# Reading a nanobody's interface with a clostridial carrier protein

The target, an acyl carrier-related protein from a Clostridium peptide maturation system: MKSSIINNIFIRRTGIDFQKNIQLQNVSLLGEQIGIKPRDLVLILFDIEKEMGISVSADYINVGKFNTYENILKCIDE

The starting binder, a nanobody: QVQLVESGGGLVQAGGSLTLSCVASGRIPSNADMGWFRQAPGKEREFVAAIRLSDGSTNYADSVKGRFTISRDDAKNTVYLQMNSLKPEETAVYYCAAYATLRGRSGLVLVFYWGQGTQVTVSS

Predicted starting complex, target first:
């Protein structure tokens, strides 16, 4: 359920279906292989906050917990 | 520790103008972008405009080009969004944000700060 919401957000914002591209789930989102722009990652994190009804604090983002698709899933499941 | 505080929102008639301000307290990385996002009721949050603190270069969403102007006052740690020729569909909460990419041990990481938002309502 939560993973479907996050996957749909990534499809809308990036065009990448991470559930169909499992090899990208632990790759840096901002790195050259995926190449998401910082602006777009900001939008993704805003979308997650809105659609999941949770507060995403800057402390989580600034310690790099949201650097890969897999780490975002782990943070949200906590 | 960085805090961003937006002000200048309010009610304005279509075709009118409004200036938003965002004051930063604390130190923002010199390689950061600082700018504005907005969210209309029932819609996804979207990028509006940003200015790069290192060189002053600007970027705008296509929907606002020519009507909105972003600027900064380094002495006041403030970014402004001048909004002209406002349309009713621009009714939204406008959020100030500052964000930068840093190289961490596991690759690039995001540094991201945002404010609580200011309401802009454009009546028809």
């Amino acid at each position: 359920m939560k993973s479907s919401i996050i996957n749909n957000i990534f499809i809308r914002r990036t065009g990448i279906d991470f559930q169909k591209n499992i090899q990208l789930q632990n790759v840096s989102l901002l790195g050259e292989q995926i190449g998401i722009k910082p602006r777009d990652l900001v939008l993704i994190l805003f979308d997650i906050e809105k659609e999941m009804g949770i507060s995403v604090s800057a402390d989580y983002i600034n310690v790099g917990k949201f650097n890969t698709y897999e780490n975002i899933l782990k943070c949200i499941d906590e | 520790q960085v805090q961003l505080v937006e002000s200048g929102g309010g009610l304005v008639q279509a075709g009118g103008s409004l200036t938003l301000s965002c004051v930063a307290s604390g130190r923002i990385p010199s390689n950061a972008d600082m700018g504005w996002f907005r969210q209309a009721p029932g819609k996804e949050r979207e990028f509006v405009a940003a200015i790069r603190l290192s060189d002053g270069s600007t970027n705008y969403a296509d929907s606002v080009k020519g009507r909105f102007t972003i600027s900064r006052d380094d002495a006041k740690n403030t970014v402004y969004l001048q909004m002209n020729s406002l349309k009713p569909e621009e009714t939204a909460v406008y959020y100030c944000a500052a964000y930068a990419t840093l190289r961490g041990r596991s690759g690039l990481v995001l540094v991201f700060y945002w404010g609580q938002g200011t309401q802009v309502t454009v009546s028809s």

The site combines a largely hydrophobic helical face of the target (Pro38, Leu41, Val42, Leu43, Phe46) with loops carrying Leu30 and Gly64. The binder covers it with CDR3 and the framework residues Phe37, Arg45, Phe47 and Trp114, while its Glu44 forms salt bridges with target Arg12 and Arg13. Numbering is sequential along each chain and follows no antibody scheme.

All structures and binding changes here are computed, not measured. Each mutant is built on, and compared with, the best design so far, called the incumbent.

## CDR3 beside the target's loops

How does L108A affect the binder's affinity for the target?

Prediction: there is no discernible effect. The binder's Leu108 rests against target Leu30. Alanine keeps that contact and adds a backbone hydrogen bond to target Ser28, so leucine's extra carbons seem dispensable. The starting design remains the incumbent.

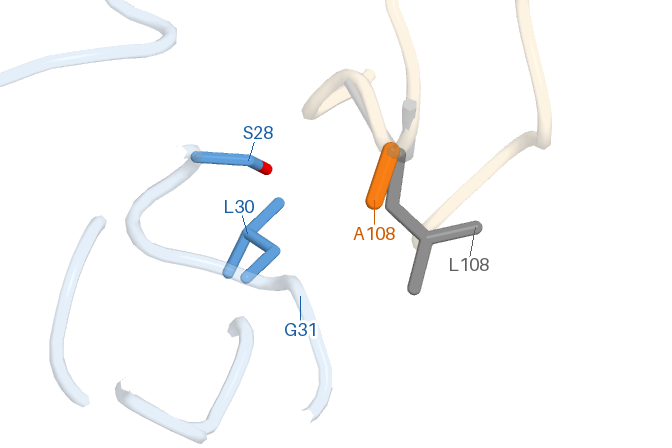
L108A near target Ser28, Leu30 and Gly31, with the old side chain in gray, the new one in orange and target residues in blue. Each close-up shows one of several predicted models, with close polar atoms joined by dashes; some don't hold up in repeat predictions, and the text doesn't count them.

Would S106M/L108F/V109T compromise the binder's hold?

Prediction: unlikely; the hold probably stays the same. Binder residue 106 makes no lasting contact as serine or methionine. Phe108 reaches target Gly31 as well as Leu30, and Thr109 meets target Gly64 just as the similarly shaped valine does. The extra aromatic surface brings no evident return, and the edits are dropped.

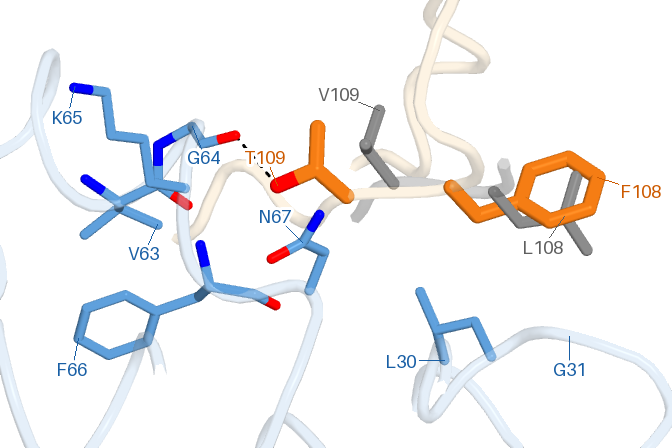
L108F and V109T beside target Leu30, Gly31 and the stretch from Val63 to Asn67.

## CDR3 on the helical face

Before Y99N goes on the order sheet, does it hurt binding?

Prediction: yes, binding suffers. The binder's Tyr99 lies across target Pro38, Arg39 and Val42, where a broad ring can cover both hydrophobic side chains and the arginine's stem. Asparagine is probably too short and polar to substitute, although the mutant cannot be placed reliably enough to tell. Tyrosine stays.

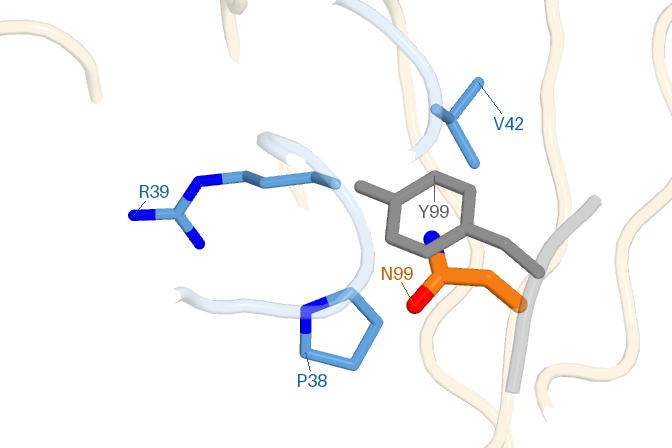
Y99N facing target Pro38, Arg39 and Val42.

What does T101N/S106N/L110Q do to affinity?

Prediction: affinity decreases. In the incumbent, Thr101 grazes target Leu30 and Pro38, Ser106 has no steady partner, and Leu110 nestles among target Pro38, Leu41, Val42 and Ile61. Putting a polar glutamine in that greasy patch is a plausible cause, but the edits come together and the mutant's placement is uncertain. None is kept.

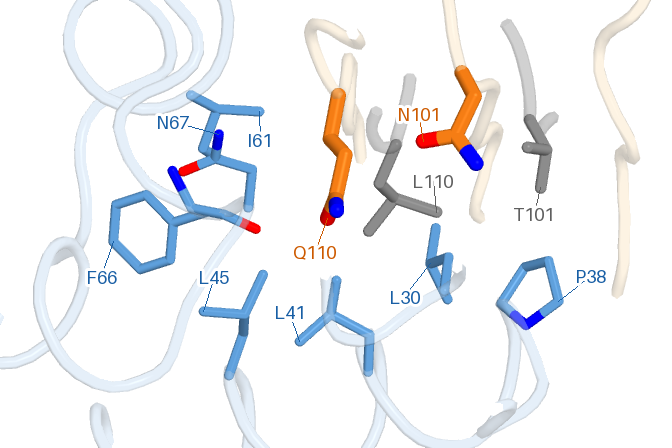
L110Q and T101N with target residues including Leu30, Pro38, Leu41 and Ile61.

## The CDR3 stretch from 108 to 112

Is V109I likely to loosen the binder's grip?

Prediction: no, the grip probably stays as it is. The binder's isoleucine meets target Gly64 as valine does, and its extra carbon finds no new partner. The incumbent is unchanged.

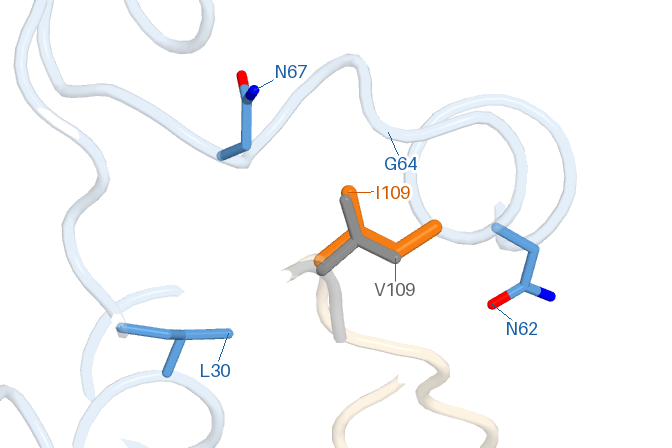
V109I near target Leu30, Asn62, Gly64 and Asn67.

If you order L108I, does binding pay for it?

Prediction: no, the edit is essentially neutral. Isoleucine retains the contact with target Leu30. Elsewhere, the binder's Thr101 settles against target Pro38, while Leu110 and Phe112 leave target Ile61 and the Phe112 backbone loses its hydrogen bond to target Asn62. These changes apparently cancel or matter little, and the edit is set aside.

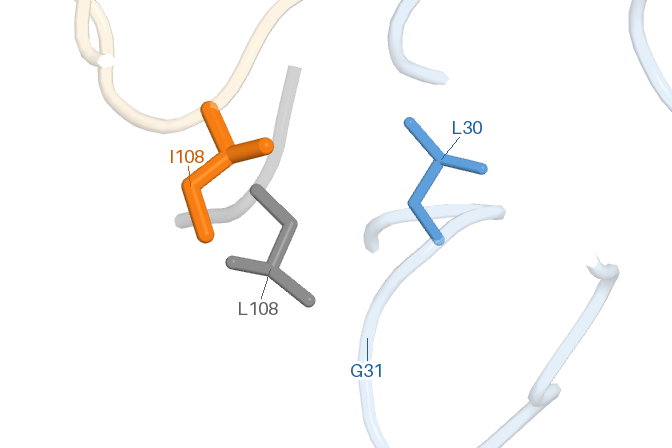
L108I next to target Leu30 and Gly31.

How does affinity respond to L108A/V109I/V111S?

Prediction: affinity increases. The contacts do not explain why. The binder's Ala108 only brushes target Leu30 and Asn67, Ile109 brushes Leu30 and Gly64, and Ser111 touches Asn62 as lightly as valine does. Binder Glu44 also stops pressing against target Arg12, and Trp114 leaves target Val56.

Since L108A and V109I are each neutral alone, the gain may come from V111S or from the combination. All three edits enter the new incumbent.

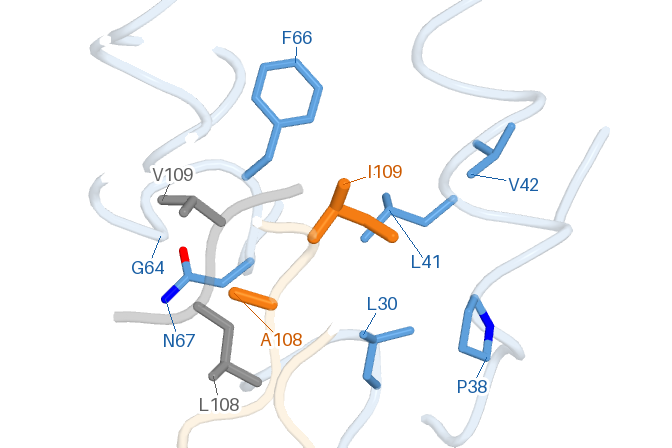
V109I and L108A, with the previous binder laid onto the mutant's pose, near target Leu30, Pro38, Leu41, Val42, Gly64, Phe66 and Asn67.

Would F112V compromise the hold on the target?

Prediction: unlikely; the hold probably tightens. By now the binder's Phe112 leans only on target Val42, whereas valine reaches both Val42 and Leu45. Binder Ala108 also closes on target Asn67, though Phe37 loses target Val42. A compact branched side chain may fit this helical surface better than a ring. The mutant becomes the incumbent.

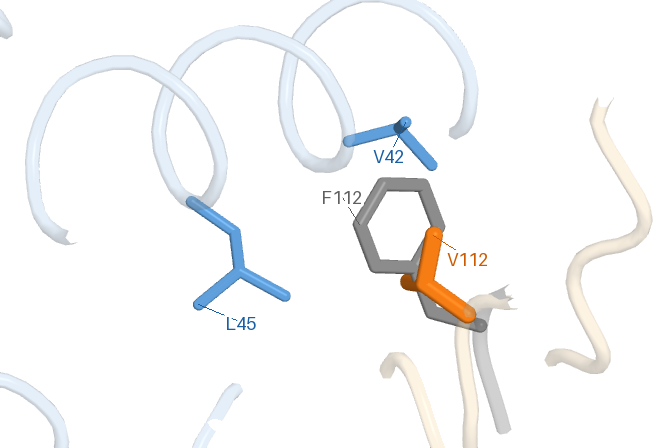
F112V against target Val42 and Leu45.

## Around target Pro38 and Leu30

Before Y99F/S106T/A108G is ordered, does it hurt binding?

Prediction: yes, badly. The edits remove the hydroxyl from the binder's Tyr99, over target Pro38, Arg39 and Val42, enlarge Ser106 near target Ser28, and strip the methyl from Ala108 beside target Asn67. No dependable structure emerges, so the blame cannot be assigned. The incumbent stands.

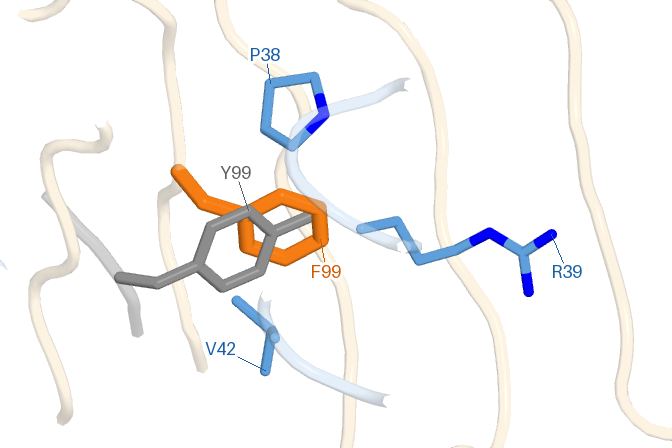
Y99F beside target Pro38, Arg39 and Val42.

What is the effect of T101L on affinity?

Prediction: affinity falls sharply. The binder's Thr101 sits against target Pro38; leucine meets Leu30 instead, and the whole binder shifts. Binder Ile109 trades target Pro38 for Ile61, and Leu110 gains target Leu41 and Val42. However, Ala108 leaves target Asn67, and Asn59 in CDR2 loses its hydrogen bond to target Arg39. Leucine may be too bulky to preserve the pose, so threonine stays.

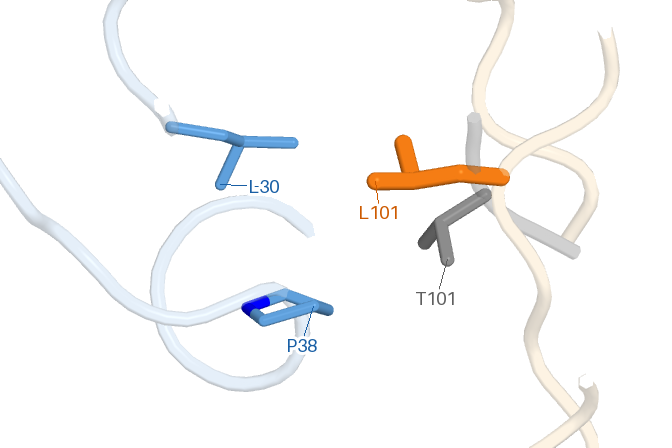
T101L beside target Leu30 and Pro38.

Would Y99S weaken the binder's hold?

Prediction: yes, probably severely. Serine offers a hydroxyl but no ring to cover target Pro38, Arg39 and Val42. The mutant has no trustworthy placement, yet together with Y99N it suggests that a small polar residue cannot replace the binder's tyrosine. The edit is discarded.

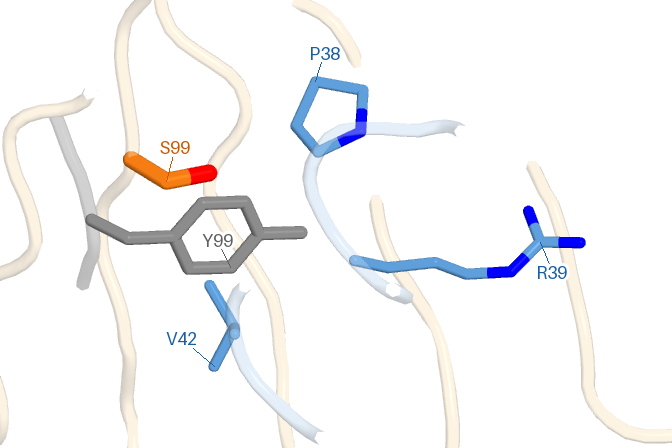
Y99S facing target Pro38, Arg39 and Val42.

Does A108G, ordered by itself, hurt binding?

Prediction: no, it actually helps. The binder's Ala108 presses on target Asn67, while glycine lightly skims Leu30, Leu41, Gly64, Phe66 and Asn67. Binder Ile109 moves from target Pro38 to Val42, Thr101 adds target Leu30, and Glu44 again rests against target Arg12.

Glycine's small size and flexible backbone may let the loop settle more comfortably. The result also points to Y99F, S106T or the combination as the trouble in Y99F/S106T/A108G. This mutant is the new incumbent.

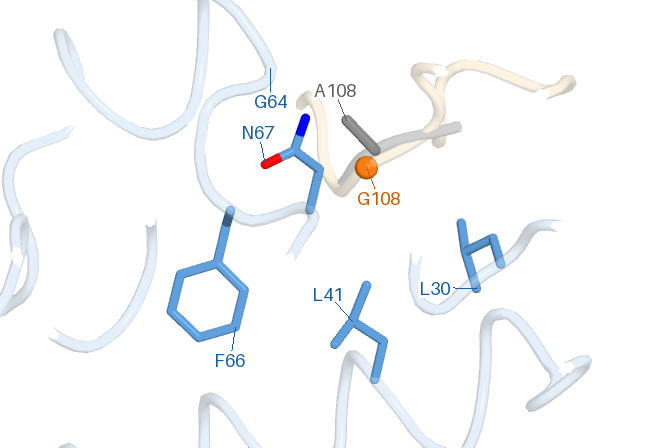
A108G among target Leu30, Leu41, Gly64, Phe66 and Asn67.

How does T101R change affinity?

Prediction: affinity drops steeply. The binder's Thr101 now touches both target Leu30 and Pro38, but the long, charged arginine keeps only Leu30, and the pose shifts. Binder Phe37 gains target Val42 and Phe46, and Ile109 exchanges target Leu41 for Val63. Meanwhile, binder Arg45 leaves target Leu43, and the hydrogen bond from Asn59 to target Arg39 breaks. As with leucine, a larger side chain seems to displace the binder. Threonine is retained.

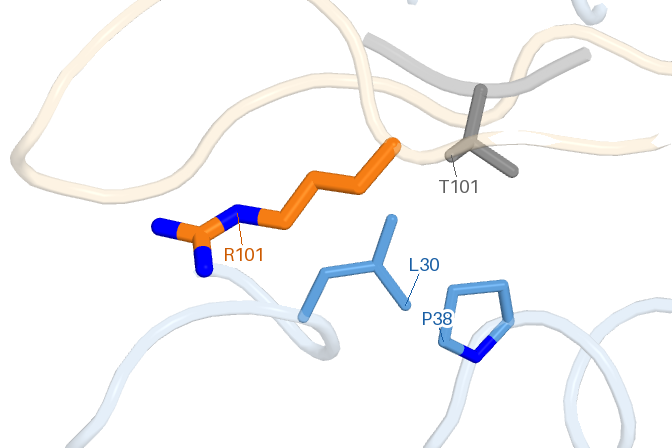
T101R near target Leu30 and Pro38.

Is T101N likely to compromise the hold?

Prediction: no, the hold probably stays the same. Asparagine gives up target Leu30 but keeps Pro38, while binder Arg103 also reaches Pro38 and Phe37 regains target Val42. A compact polar residue appears acceptable here, which makes T101N a less likely culprit in T101N/S106N/L110Q, although that mutant has a different background. With no gain, the incumbent stays.

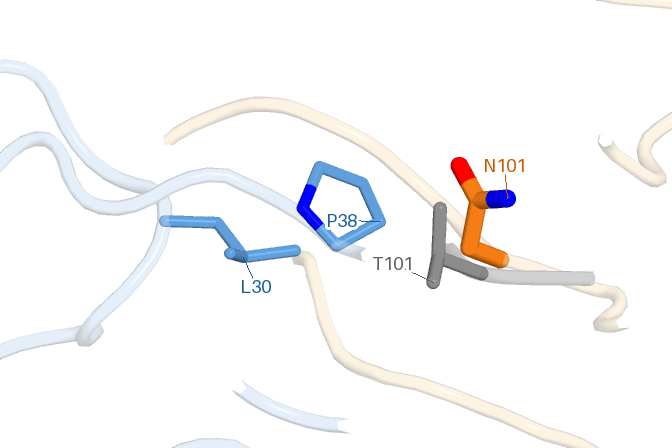
T101N alongside target Leu30 and Pro38.

## Across the binder's loops

Before Y99K/G104I/I109F joins the order, does it hurt binding?

Prediction: yes, binding suffers greatly. Lysine replaces the binder's Tyr99 with a positive charge near target Arg39, and isoleucine adds bulk where Gly104 skirts target Ser28 and Gly31. Phenylalanine replaces Ile109, which by now fits among target Leu41, Val42, Leu45 and Phe66 and forms a backbone-to-backbone hydrogen bond with Phe66. Repulsion or crowding could be responsible, but the mutant's position is unresolved and no edit is isolated. All are dropped.

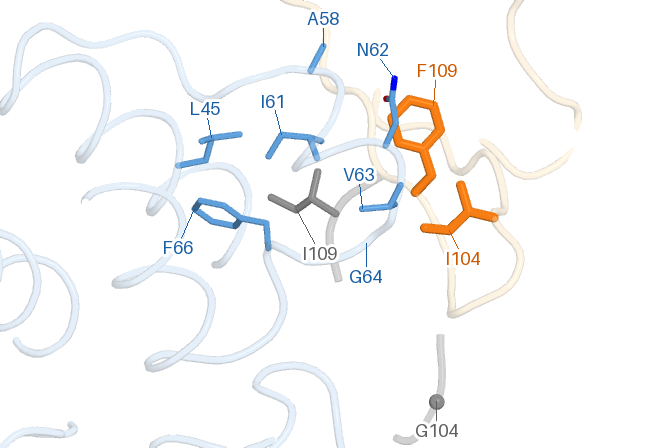
I109F and G104I, with the mutant laid onto the incumbent's pose, near target Leu45, Ala58, Ile61 to Gly64 and Phe66.

What effect does M34V have on affinity?

Prediction: none that is discernible. This CDR1 position of the binder makes no sustained target contact as methionine or valine, so there is little at the interface to gain or lose. Methionine stays.

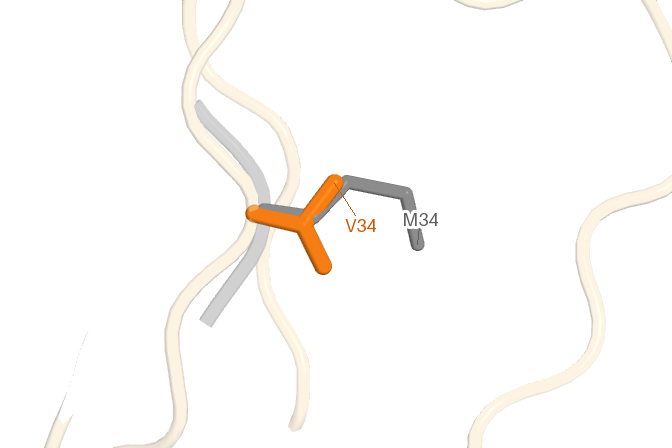
M34V, with no target residue close enough to be drawn.

## The whole interface

The best design overall carries L108G/V109I/V111S/F112V: QVQLVESGGGLVQAGGSLTLSCVASGRIPSNADMGWFRQAPGKEREFVAAIRLSDGSTNYADSVKGRFTISRDDAKNTVYLQMNSLKPEETAVYYCAAYATLRGRSGGILSVYWGQGTQVTVSS

It is predicted to bind far better than the starting design, and its interface is modelled with confidence.

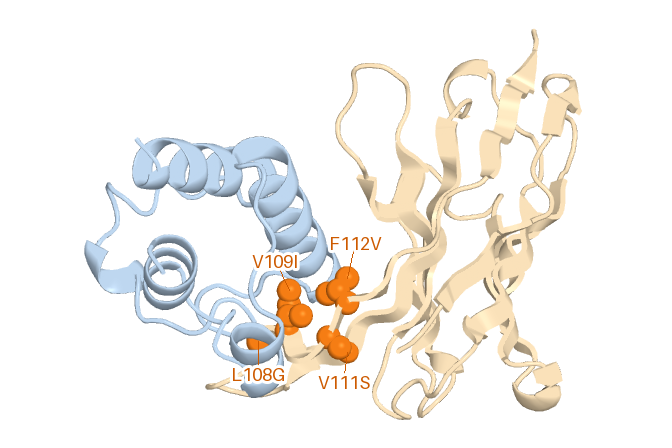
The final complex, with the target in pale blue, the binder in pale orange and the side chains that differ from the start as orange spheres.

The predictions favor tyrosine at binder position 99, covering target Pro38, Arg39 and Val42. Position 101 suits a compact threonine or asparagine against target Pro38. Further along CDR3, they favor glycine at 108 and valine at 112, beside target Val42. Between these, Ile109 fills the hydrophobic patch of target Leu41, Val42, Leu45 and Phe66 and pairs with the Phe66 backbone, although V109I alone is neutral. Ser111 accompanies a predicted gain without being tested alone.

Positions that are never edited complete the modelled interface. The binder's Phe37, Phe47, Arg45 and Trp114 together cover target Arg39, Val42, Leu43 and Phe46, and the Arg45 backbone hydrogen-bonds to target Arg13. Binder Asn59 hydrogen-bonds to target Arg39. Glu44 forms a salt bridge with target Arg12, though it also lies near the like charges of target Asp47 and Glu51.

The predictions argue against small polar residues at 99, and every mutant lacking that tyrosine fares worse. They also disfavor leucine or arginine at 101, and show no reward for bulk at 108. Above all, they favor a CDR3 that keeps its tyrosine and otherwise meets the target with small or branched side chains.